# A helical minibinder on the loop face of a bacterial phosphoesterase

The binder covered a surface of a bacterial phosphoesterase made mostly of loops. These included a stretch rich in proline and methionine, histidine-bearing loops nearby and the C-terminal tail. The structures and binding changes described here were predicted by computation and were not observed in experiments.

Target sequence: MKVGLISDTHIPEATNSLWPHVFEMFEGVECILHAGDIYDLSIIDALHEIAPTYAARGNGDDGASGRNTQPDDDRLRDSWLLDLNGFKVGLTHYVPMPEMPPNLTVSNWIKRLYPDDQPDVLVYGDTHVEQINHFDGVLCVNPGSPTLPHNLNTQLGTIGFLDLSESKPTASIHQLTETGMMPFDWENSRRPW

Starting binder, 80 residues: MREVIDWLKGLYDYAERDAEEIGNNLLPGAIAERIETRFKMALEEYGGEMTEEERDEFYRVKDERMKRLLEIIEELKRRA

Co-folded model of the target and the binder:
């Protein structure tokens, strides 16, 4: 099972639309997860034409930034815990990275979001900076932003993928180019935060 | 709530070293925005346990250290 990851699209404020090849790169995924700051829900409609799409509310989607709160629908919630190929996949916008102990840790935040179940994977956004980390056995993935990247090394934007076909989940980040995408060597470009 | 104030100072100490020693790979101001978000979260999480004096100091540290960080970032941009 391959899952497409996208976040912080900020449409139409960042740009009017996603590049057509973003949609092409998600062809063949079985699900798409959007970690929030969507703004215009037509983006979710467009992604849903490719595969079942679930979205978390971001700061720009929940009324906190002076924008209207987006209504609930089958594809949009504050957070999700999904069962995908036998893995529990959490989807939320904000995670406290960097941590500020004792209370504001990734592990404690997960317990707040999912008090009855621990996810195997947590997909998040907010920072516009792509990251792959592990916290207490949870694979935590931020796909960055395809439209408003904050990493100077990925200025055309990024998307991500989950591979859930093996015994352990894995993730990858791909940076966009003008005509497609290429793998991003995140491991050799790591930032602590 | 001295620990939270000290942790905020530590966050700025790290950000200043990162800016000066490693060369910031993020857009100008991205680190500052992330610290601002962390400050707000820490105030929501811990503010009810702070005395008025601790809260005032927490704001002073944020204001003073943010100004210093932004000046460092601007100076490094001028040298590039």
């Amino acid at each position: 099972m391959k899952v497409g990851l996208i976040s912080d699209t900020h449409i139409p404020e960042a740009t009017n639309s996603l590049w057509p090849h973003v949609f092409e790169m998600f062809e063949g995924v079985e699900c798409i997860l959007h970690a929030g700051d969507i703004y215009d829900l037509s983006i979710i409609d467009a992604l849903h034409e490719i595969a079942p799409t679930y979205a978390a509310r971001g700061n720009g989607d929940d009324g906190a930034s002076g924008r209207n709160t987006q209504p609930d629908d089958d594809r949009l919630r504050d957070s999700w815990l999904l069962d995908l190929n036998g893995f529990k996949v959490g989807l939320t916008h904000y995670v406290p990275m960097p941590e500020m102990p004792p209370n504001l840790t990734v592990s404690n935040w997960i317990k707040r979001l999912y008090p009855d179940d621990q996810p195997d994977v947590l997909v998040y956004g907010d920072t516009h900076v792509e990251q792959i980390n592990h916290f207490d056995g949870v694979l935590c993935v931020n796909p960055g932003s395809p439209t408003l990247p904050h990493n100077l090394n990925t200025q055309l934007g990024t998307i991500g993928f989950l591979d859930l076909s093996e015994s352990k989940p894995t993730a990858s980040i791909h940076q966009l180019t003008e005509t497609g995408m290429m793998p991003f060597d995140w491991e050799n470009s790591r930032r602590p935060w | 709530m001295r620990e939270v104030i000290d942790w905020l100072k530590g966050l700025y100490d790290y950000a200043e070293r990162d800016a000066e020693e490693i060369g910031n790979n993020l857009l100008p101001g991205a680190i500052a925005e992330r610290i601002e978000t962390r400050f707000k979260m820490a105030l929501e999480e811990y503010g009810g346990e702070m005395t008025e004096e601790e809260r005032d100091e927490f704001y002073r540290v944020k204001d003073e250290r943010m100004k210093r960080l932004l000046e460092i970032i601007e100076e490094l941009k001028r040298r590039a």

At the start, the binder's first helix lay against target P98, M100 and the R191–W193 tail, while its second ran from target H150 past Y94 to N103 and R112. Each variant was compared with the template, the best design up to that point. All swaps were in the binder.

## The central loops and the tail

In the D18→I/A30→E/R38→M variant, predicted recognition of the target was poorer than in the starting template. Binder D18 had formed a salt bridge with target R191, A30 had rested on H150, and R38 had hydrogen-bonded to Y94 and the backbone of M97 and P98. Neither isoleucine nor methionine could supply such side-chain bonds, but the variant had no reliable pose and no single swap could be blamed.

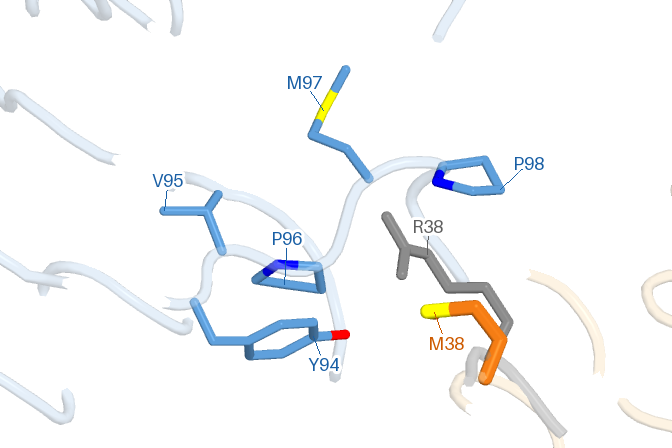
R38→M near target Y94 and V95–P98, with the old side chain in gray, the new one in orange and target residues in blue. Dashes in these pictures mark polar contacts in a single prediction; the discussion ignores those that don't recur across predictions.

L26→I/A42→K came next, and predicted affinity worsened sharply. Binder L26 had touched target V129 and R191, and A42 had sat against M100. No dependable pose emerged. A long, charged lysine may have fitted poorly where alanine had been, though the branched isoleucine could also have contributed.

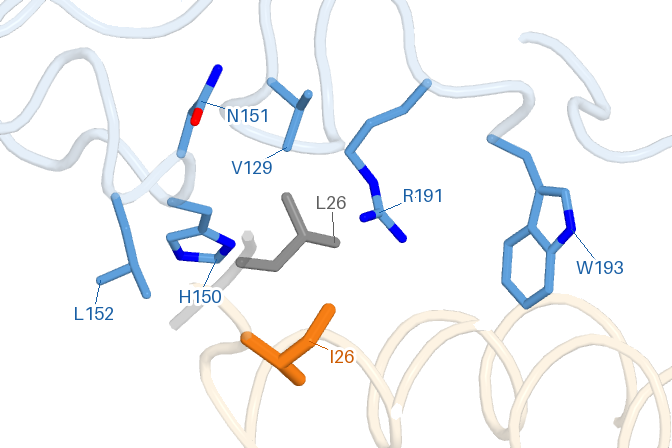
L26→I near target V129, H150, L152 and R191, with the variant laid onto the earlier pose.

Taken as a pair, Y14→R/R34→D appeared to favor binding in the model and became the template. Binder R14 kept the tyrosine's contact with target W193 and exchanged P192 for R191, a like charge. D34 gave up the arginine's contacts with T127 and W193 and lay near the target's acidic D37 and D126.

Those local changes did not explain the gain, but the whole binder also shifted. Its V4 reached target M100, W7 bonded to the P98 backbone and E21 met L152, while N25 lost its backbone bond to L152 and L26 left V129 and R191.

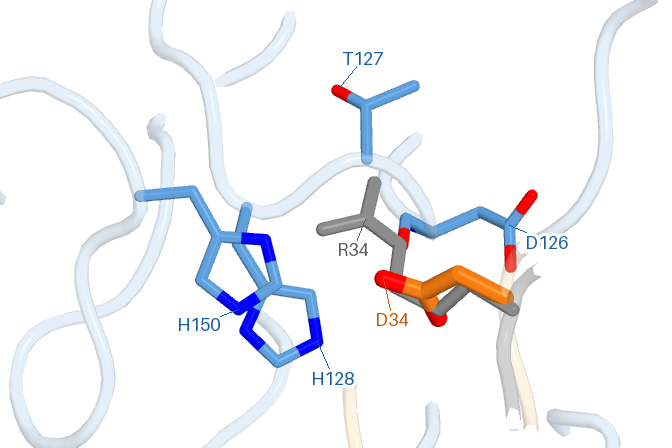
R34→D near target D126, T127, H128 and H150, with the old binder laid onto the new pose.

## The M100 loop and the L152 edge

Within the binder, W7→Y/D18→K greatly decreased predicted affinity, and its placement became uncertain. Binder W7 had lain against target P98 and M100 and bonded to the P98 backbone, an arrangement a smaller ring might not reproduce. K18 put a positive charge in place of the salt-bridge partner of target R191. Either loss could have mattered.

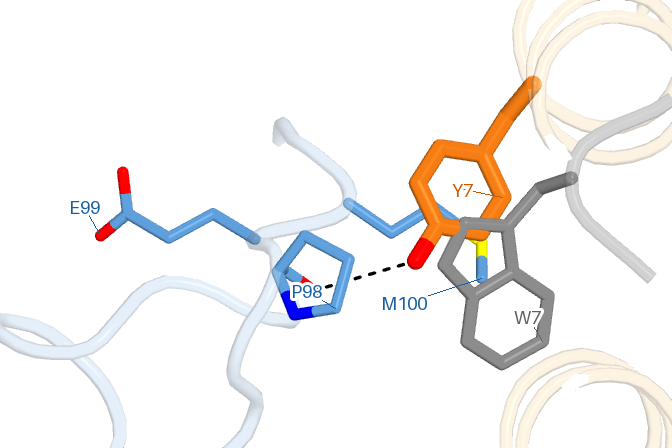
W7→Y beside target P98, E99 and M100.

With Y46→M, modelled recognition was far poorer than in the template, and no pose could be trusted. Binder Y46 had nestled against target M100 and P102–L104, hydrogen-bonding to the backbone at M100, P101 and N103. Methionine kept the hydrophobic character but lacked the ring and hydroxyl, suggesting that this loop needed more than a greasy neighbour.

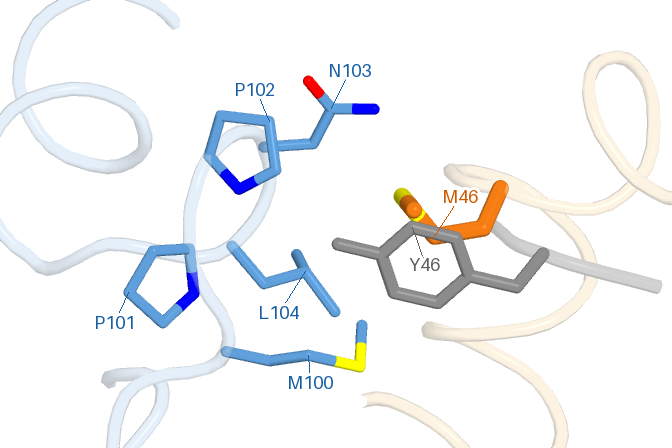
Y46→M beside the target's M100–L104 loop.

For E21→D/A42→E, computed affinity fell steeply. Binder E21 had leaned on target L152, and A42 had only grazed L104. The model could not settle on a pose. Aspartate shortened the reach at one position, while glutamate added bulk and charge beside a hydrophobic residue at the other, and their effects could not be separated.

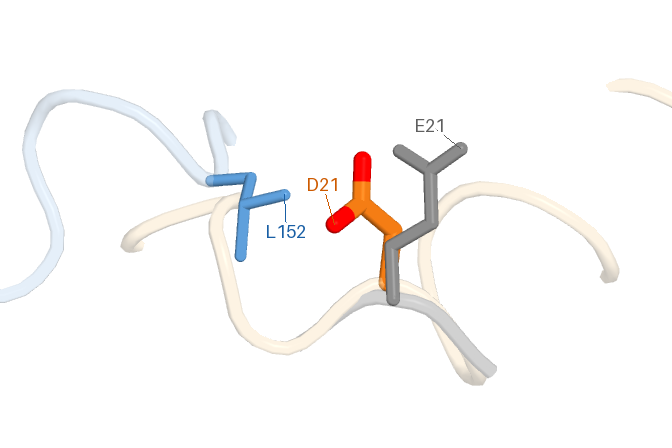
E21→D beside target L152, with the variant laid onto the earlier pose.

Together, N25→Q/R38→N appeared to disfavor predicted binding. Binder R38 had touched target Y94, bonded to the M97 backbone and formed a salt bridge with D126, whereas the short, neutral N38 only hydrogen-bonded to Y94. Position 25 traded a bond to target Q155 for a backbone bond with L152. The binder shifted, bringing L27 and A30 onto target H150 but losing the W7 bond to P98 and the contacts of L11 with W193 and E21 with L152.

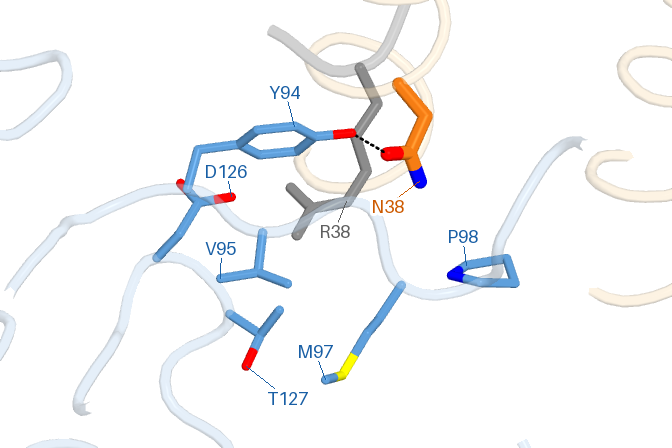
R38→N among target Y94, M97, P98 and D126.

## The face from Y94 to R112

The M41→W swap increased the binder's predicted affinity and was carried into the template. Methionine had touched target Y94 and W109. Tryptophan kept both and also reached V95, P96 and L104. Its broad ring probably filled this hydrophobic patch more completely, and as the only swap it could be credited with the gain.

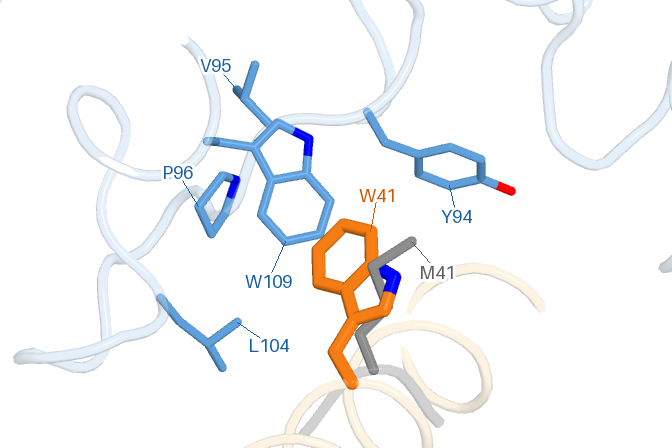
M41→W among target Y94, V95, P96, L104 and W109.

In the A42→W variant, predicted recognition was much poorer than in the template, with no reliable pose. Binder A42 had made only glancing contact with target L104, yet that evidently did not mean there was room to fill. The lysine and glutamate variants had also fared badly, albeit with other swaps present, so this position probably needed to stay small.

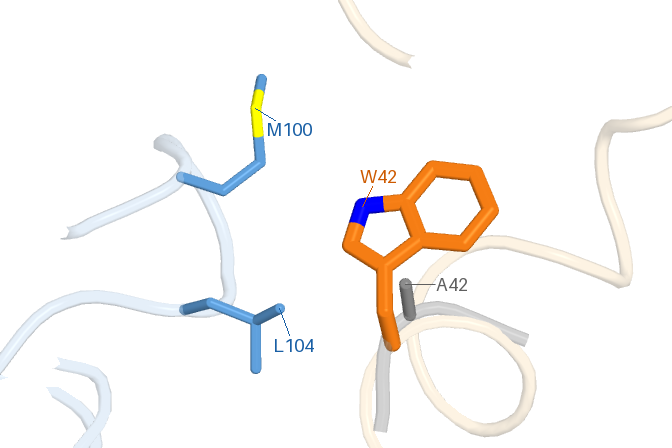
A42→W near target M100 and L104, with the variant laid onto the earlier pose.

After R38→L, modelled affinity worsened greatly and the pose was left unresolved. Leucine could replace neither the binder arginine's hydrogen bond to the target M97 backbone nor its salt bridge with D126. Despite its hydrophobic neighbours, this site seemed to call for a long, charged hydrogen-bond donor.

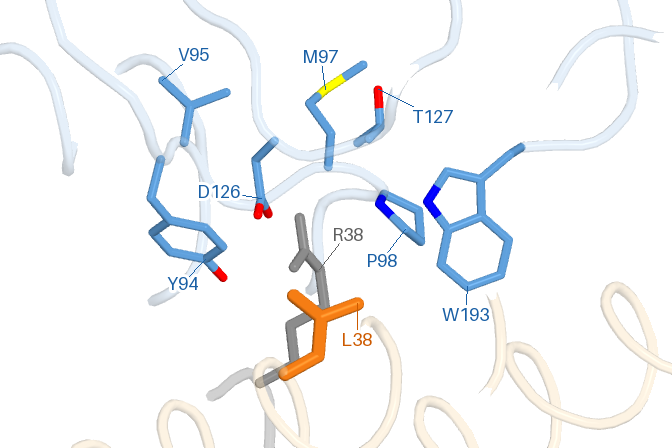
R38→L among target Y94, M97, D126 and W193.

Taken on its own, T37→W appeared strongly to disfavor binding in the prediction. Binder T37 had rested against target Y94, and tryptophan kept that contact while adding N59. The contacts did not explain the loss, though crowding by the large ring was one possibility.

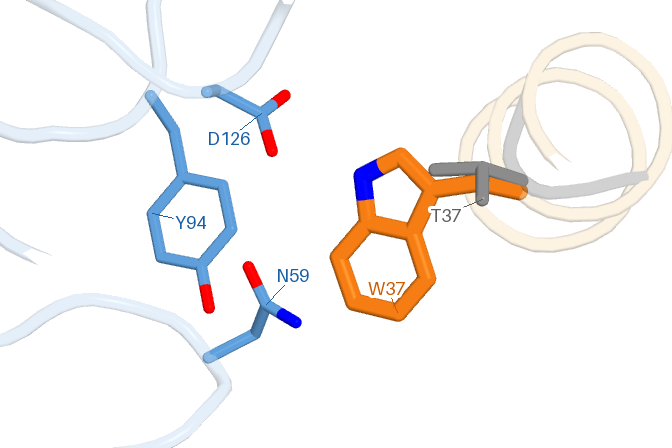
T37→W near target N59, Y94 and D126, with the old binder laid onto the new pose.

Introducing E45→P cut the binder's predicted affinity sharply, leaving no credible pose. Binder E45 had hydrogen-bonded to target N103, touched L104 and formed a salt bridge with R112. Proline could not make those polar bonds and, lacking a backbone NH, might also have distorted the second helix.

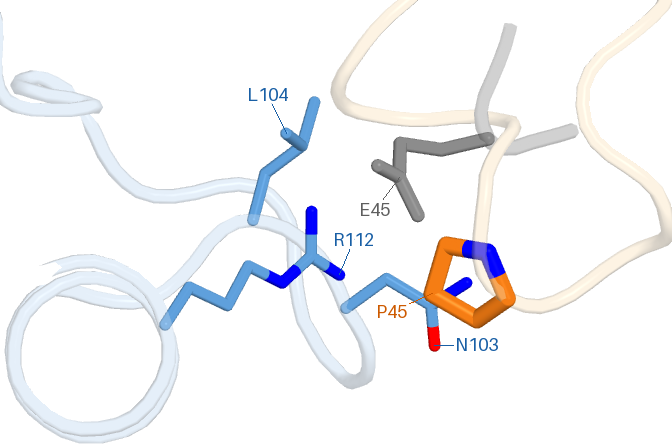
E45→P near target N103, L104 and R112, with the variant laid onto the earlier pose.

## Around H150, D126 and W193

In the I22→R/E33→Q variant, computed recognition was far poorer than in the template. Binder I22 had lain against target H150 and Q155, but arginine only brushed N151, L152, R191 and P192. Binder E33 had bonded to target N59 and paired with R67, while neutral glutamine found no stable partner. The pose moved too: binder A30 gained target H150, but R14 and D18 lost R191, and W7 lost its bond to P98.

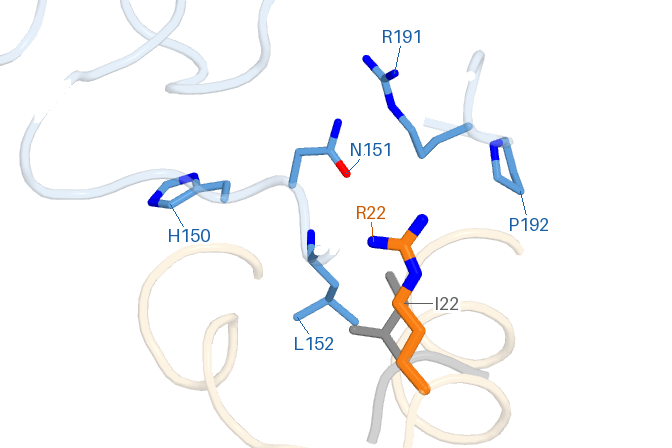
I22→R near target H150–L152, R191 and P192, with the old binder laid onto the new pose.

R38→N was then tested alone, and predicted affinity worsened. A hydrogen bond to target Y94 again replaced the links to M97 and D126. Elsewhere, binder W7 lost its bond to target P98, I22 left H150 and W41 left V95. The milder penalty than with leucine suggested that a polar side chain partly compensated for the missing arginine.

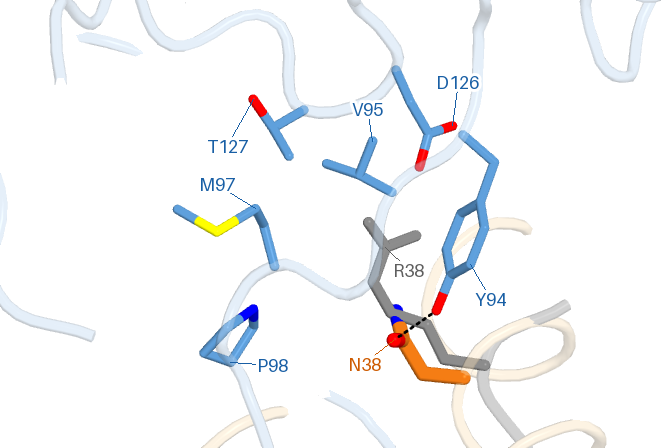
R38→N near target Y94, V95, M97 and D126.

By itself, L26→K appeared roughly binding-neutral in the model, and the template was kept. Binder L26 had touched target H150, while lysine lay against target A14 instead. Tolerance of so different a side chain suggested that this position contributed little in the current pose.

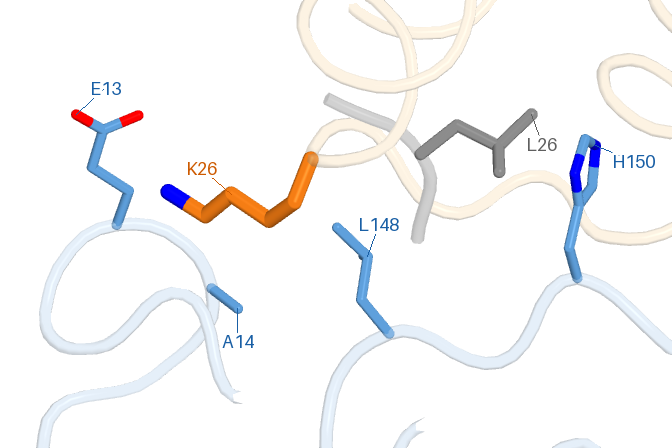
L26→K near target E13, A14, L148 and H150.

Within the binder, L11→V greatly lowered predicted affinity, and no dependable pose was found. Binder L11 had spanned target P98 and W193. Valine, though also hydrophobic, was probably too short to reach both, and its branching next to the backbone is less suited to a helix.

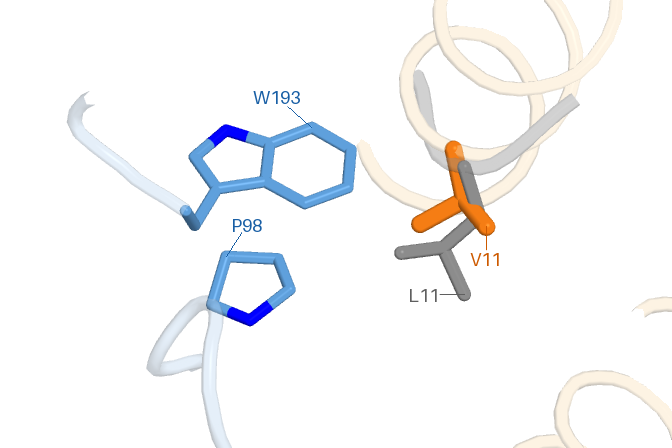
L11→V near target P98 and W193, with the variant laid onto the earlier pose.

With G10→R/P28→Q/D34→R, predicted recognition improved over the template, and all three swaps were kept. Binder D34 had sat near the like charge of target D126. The restored arginine lay against D126 and T127 and hydrogen-bonded to their backbone and to H150. Binder D18 also gained a bond to target H150, and L27 reached H128.

Binder G10 had only skimmed target W193, and neither R10 nor either residue at position 28 held a lasting contact. R34 offered the clearest explanation, but replacing glycine and proline could also have steadied the helices, and none of these swaps was tested alone.

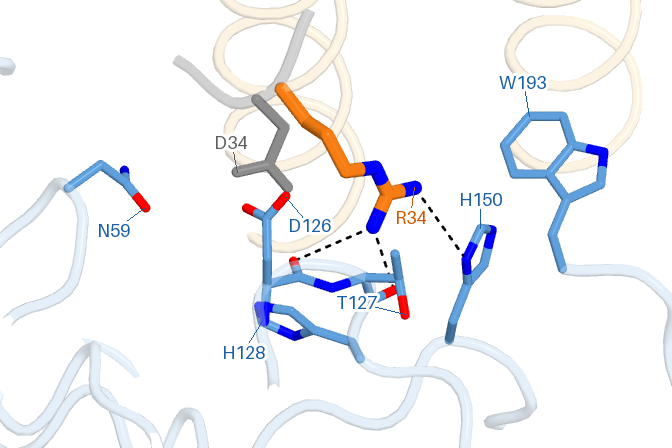
D34→R among target D126, T127, H128 and H150.

For R14→M/R38→Y/W41→M, computed affinity dropped steeply. Binder M14 kept target W193 without the like charge beside R191. Y38 still bonded to the target M97 backbone but lost the V95 bond and the D126 salt bridge, and M41 no longer reached V95 or P96. Binder W7 gained target L104, while Y46 lost it and E45 lost its close packing with N103. The result agreed with earlier single swaps at positions 38 and 41 and left the effect of M14 unknown.

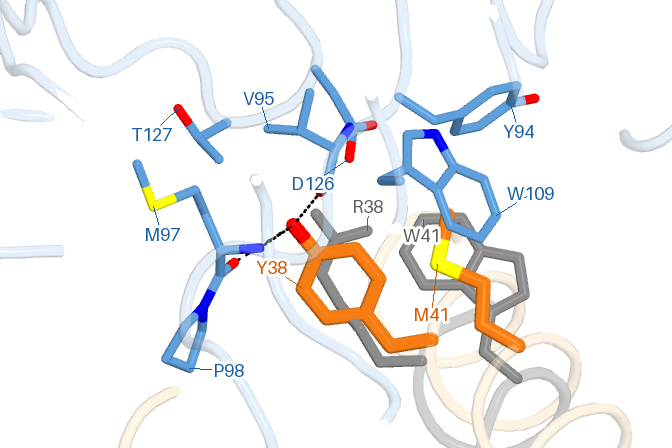
R38→Y and W41→M near target Y94, V95, M97, W109 and D126.

## What this surface wants from a binder

The best design was the template left by G10→R/P28→Q/D34→R. Its net changes from the start were G10→R/Y14→R/P28→Q/M41→W. It was predicted to bind far better than the starting design, with a confidently modelled interface.

Final binder: MREVIDWLKRLYDRAERDAEEIGNNLLQGAIAERIETRFKWALEEYGGEMTEEERDEFYRVKDERMKRLLEIIEELKRRA

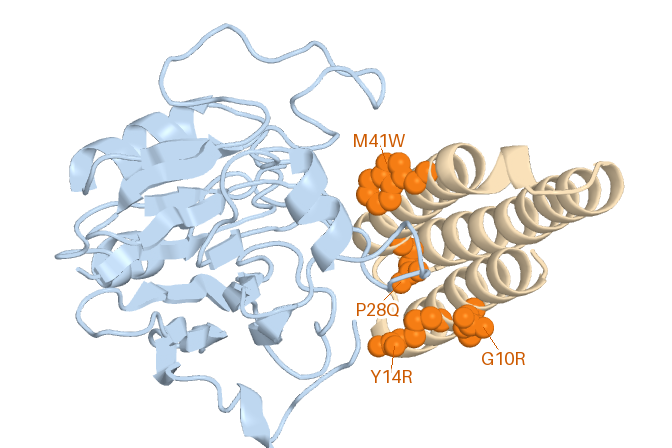
The final complex, with the target in pale blue, the binder in pale orange and side chains that differ from the start as orange spheres.

The predictions favored a binder with a large aromatic at position 41 for the target's Y94–W109 patch, arginine at 38 for D126 and the nearby backbone, tyrosine at 46 for the M100–L104 loop, and leucine at 11 across P98 and W193. Glutamate at 45 suited target N103 and R112, although only proline was tried in its place.

Support was less direct, coming from combined swaps, for binder R34 at target D126 and T127, D18 at R191 and H150, W7 at M100, I22 at H150 and E33 at N59. Binder position 26 tolerated lysine.

The predictions argued against bulk at binder positions 37 and 42, a shorter side chain at 11, proline at 45, and giving up the hydrogen-bonding side chains at 38 and 46. A larger residue was favored where it covered the hydrophobic patch beside position 41, but added contact alone did not guarantee better predicted binding.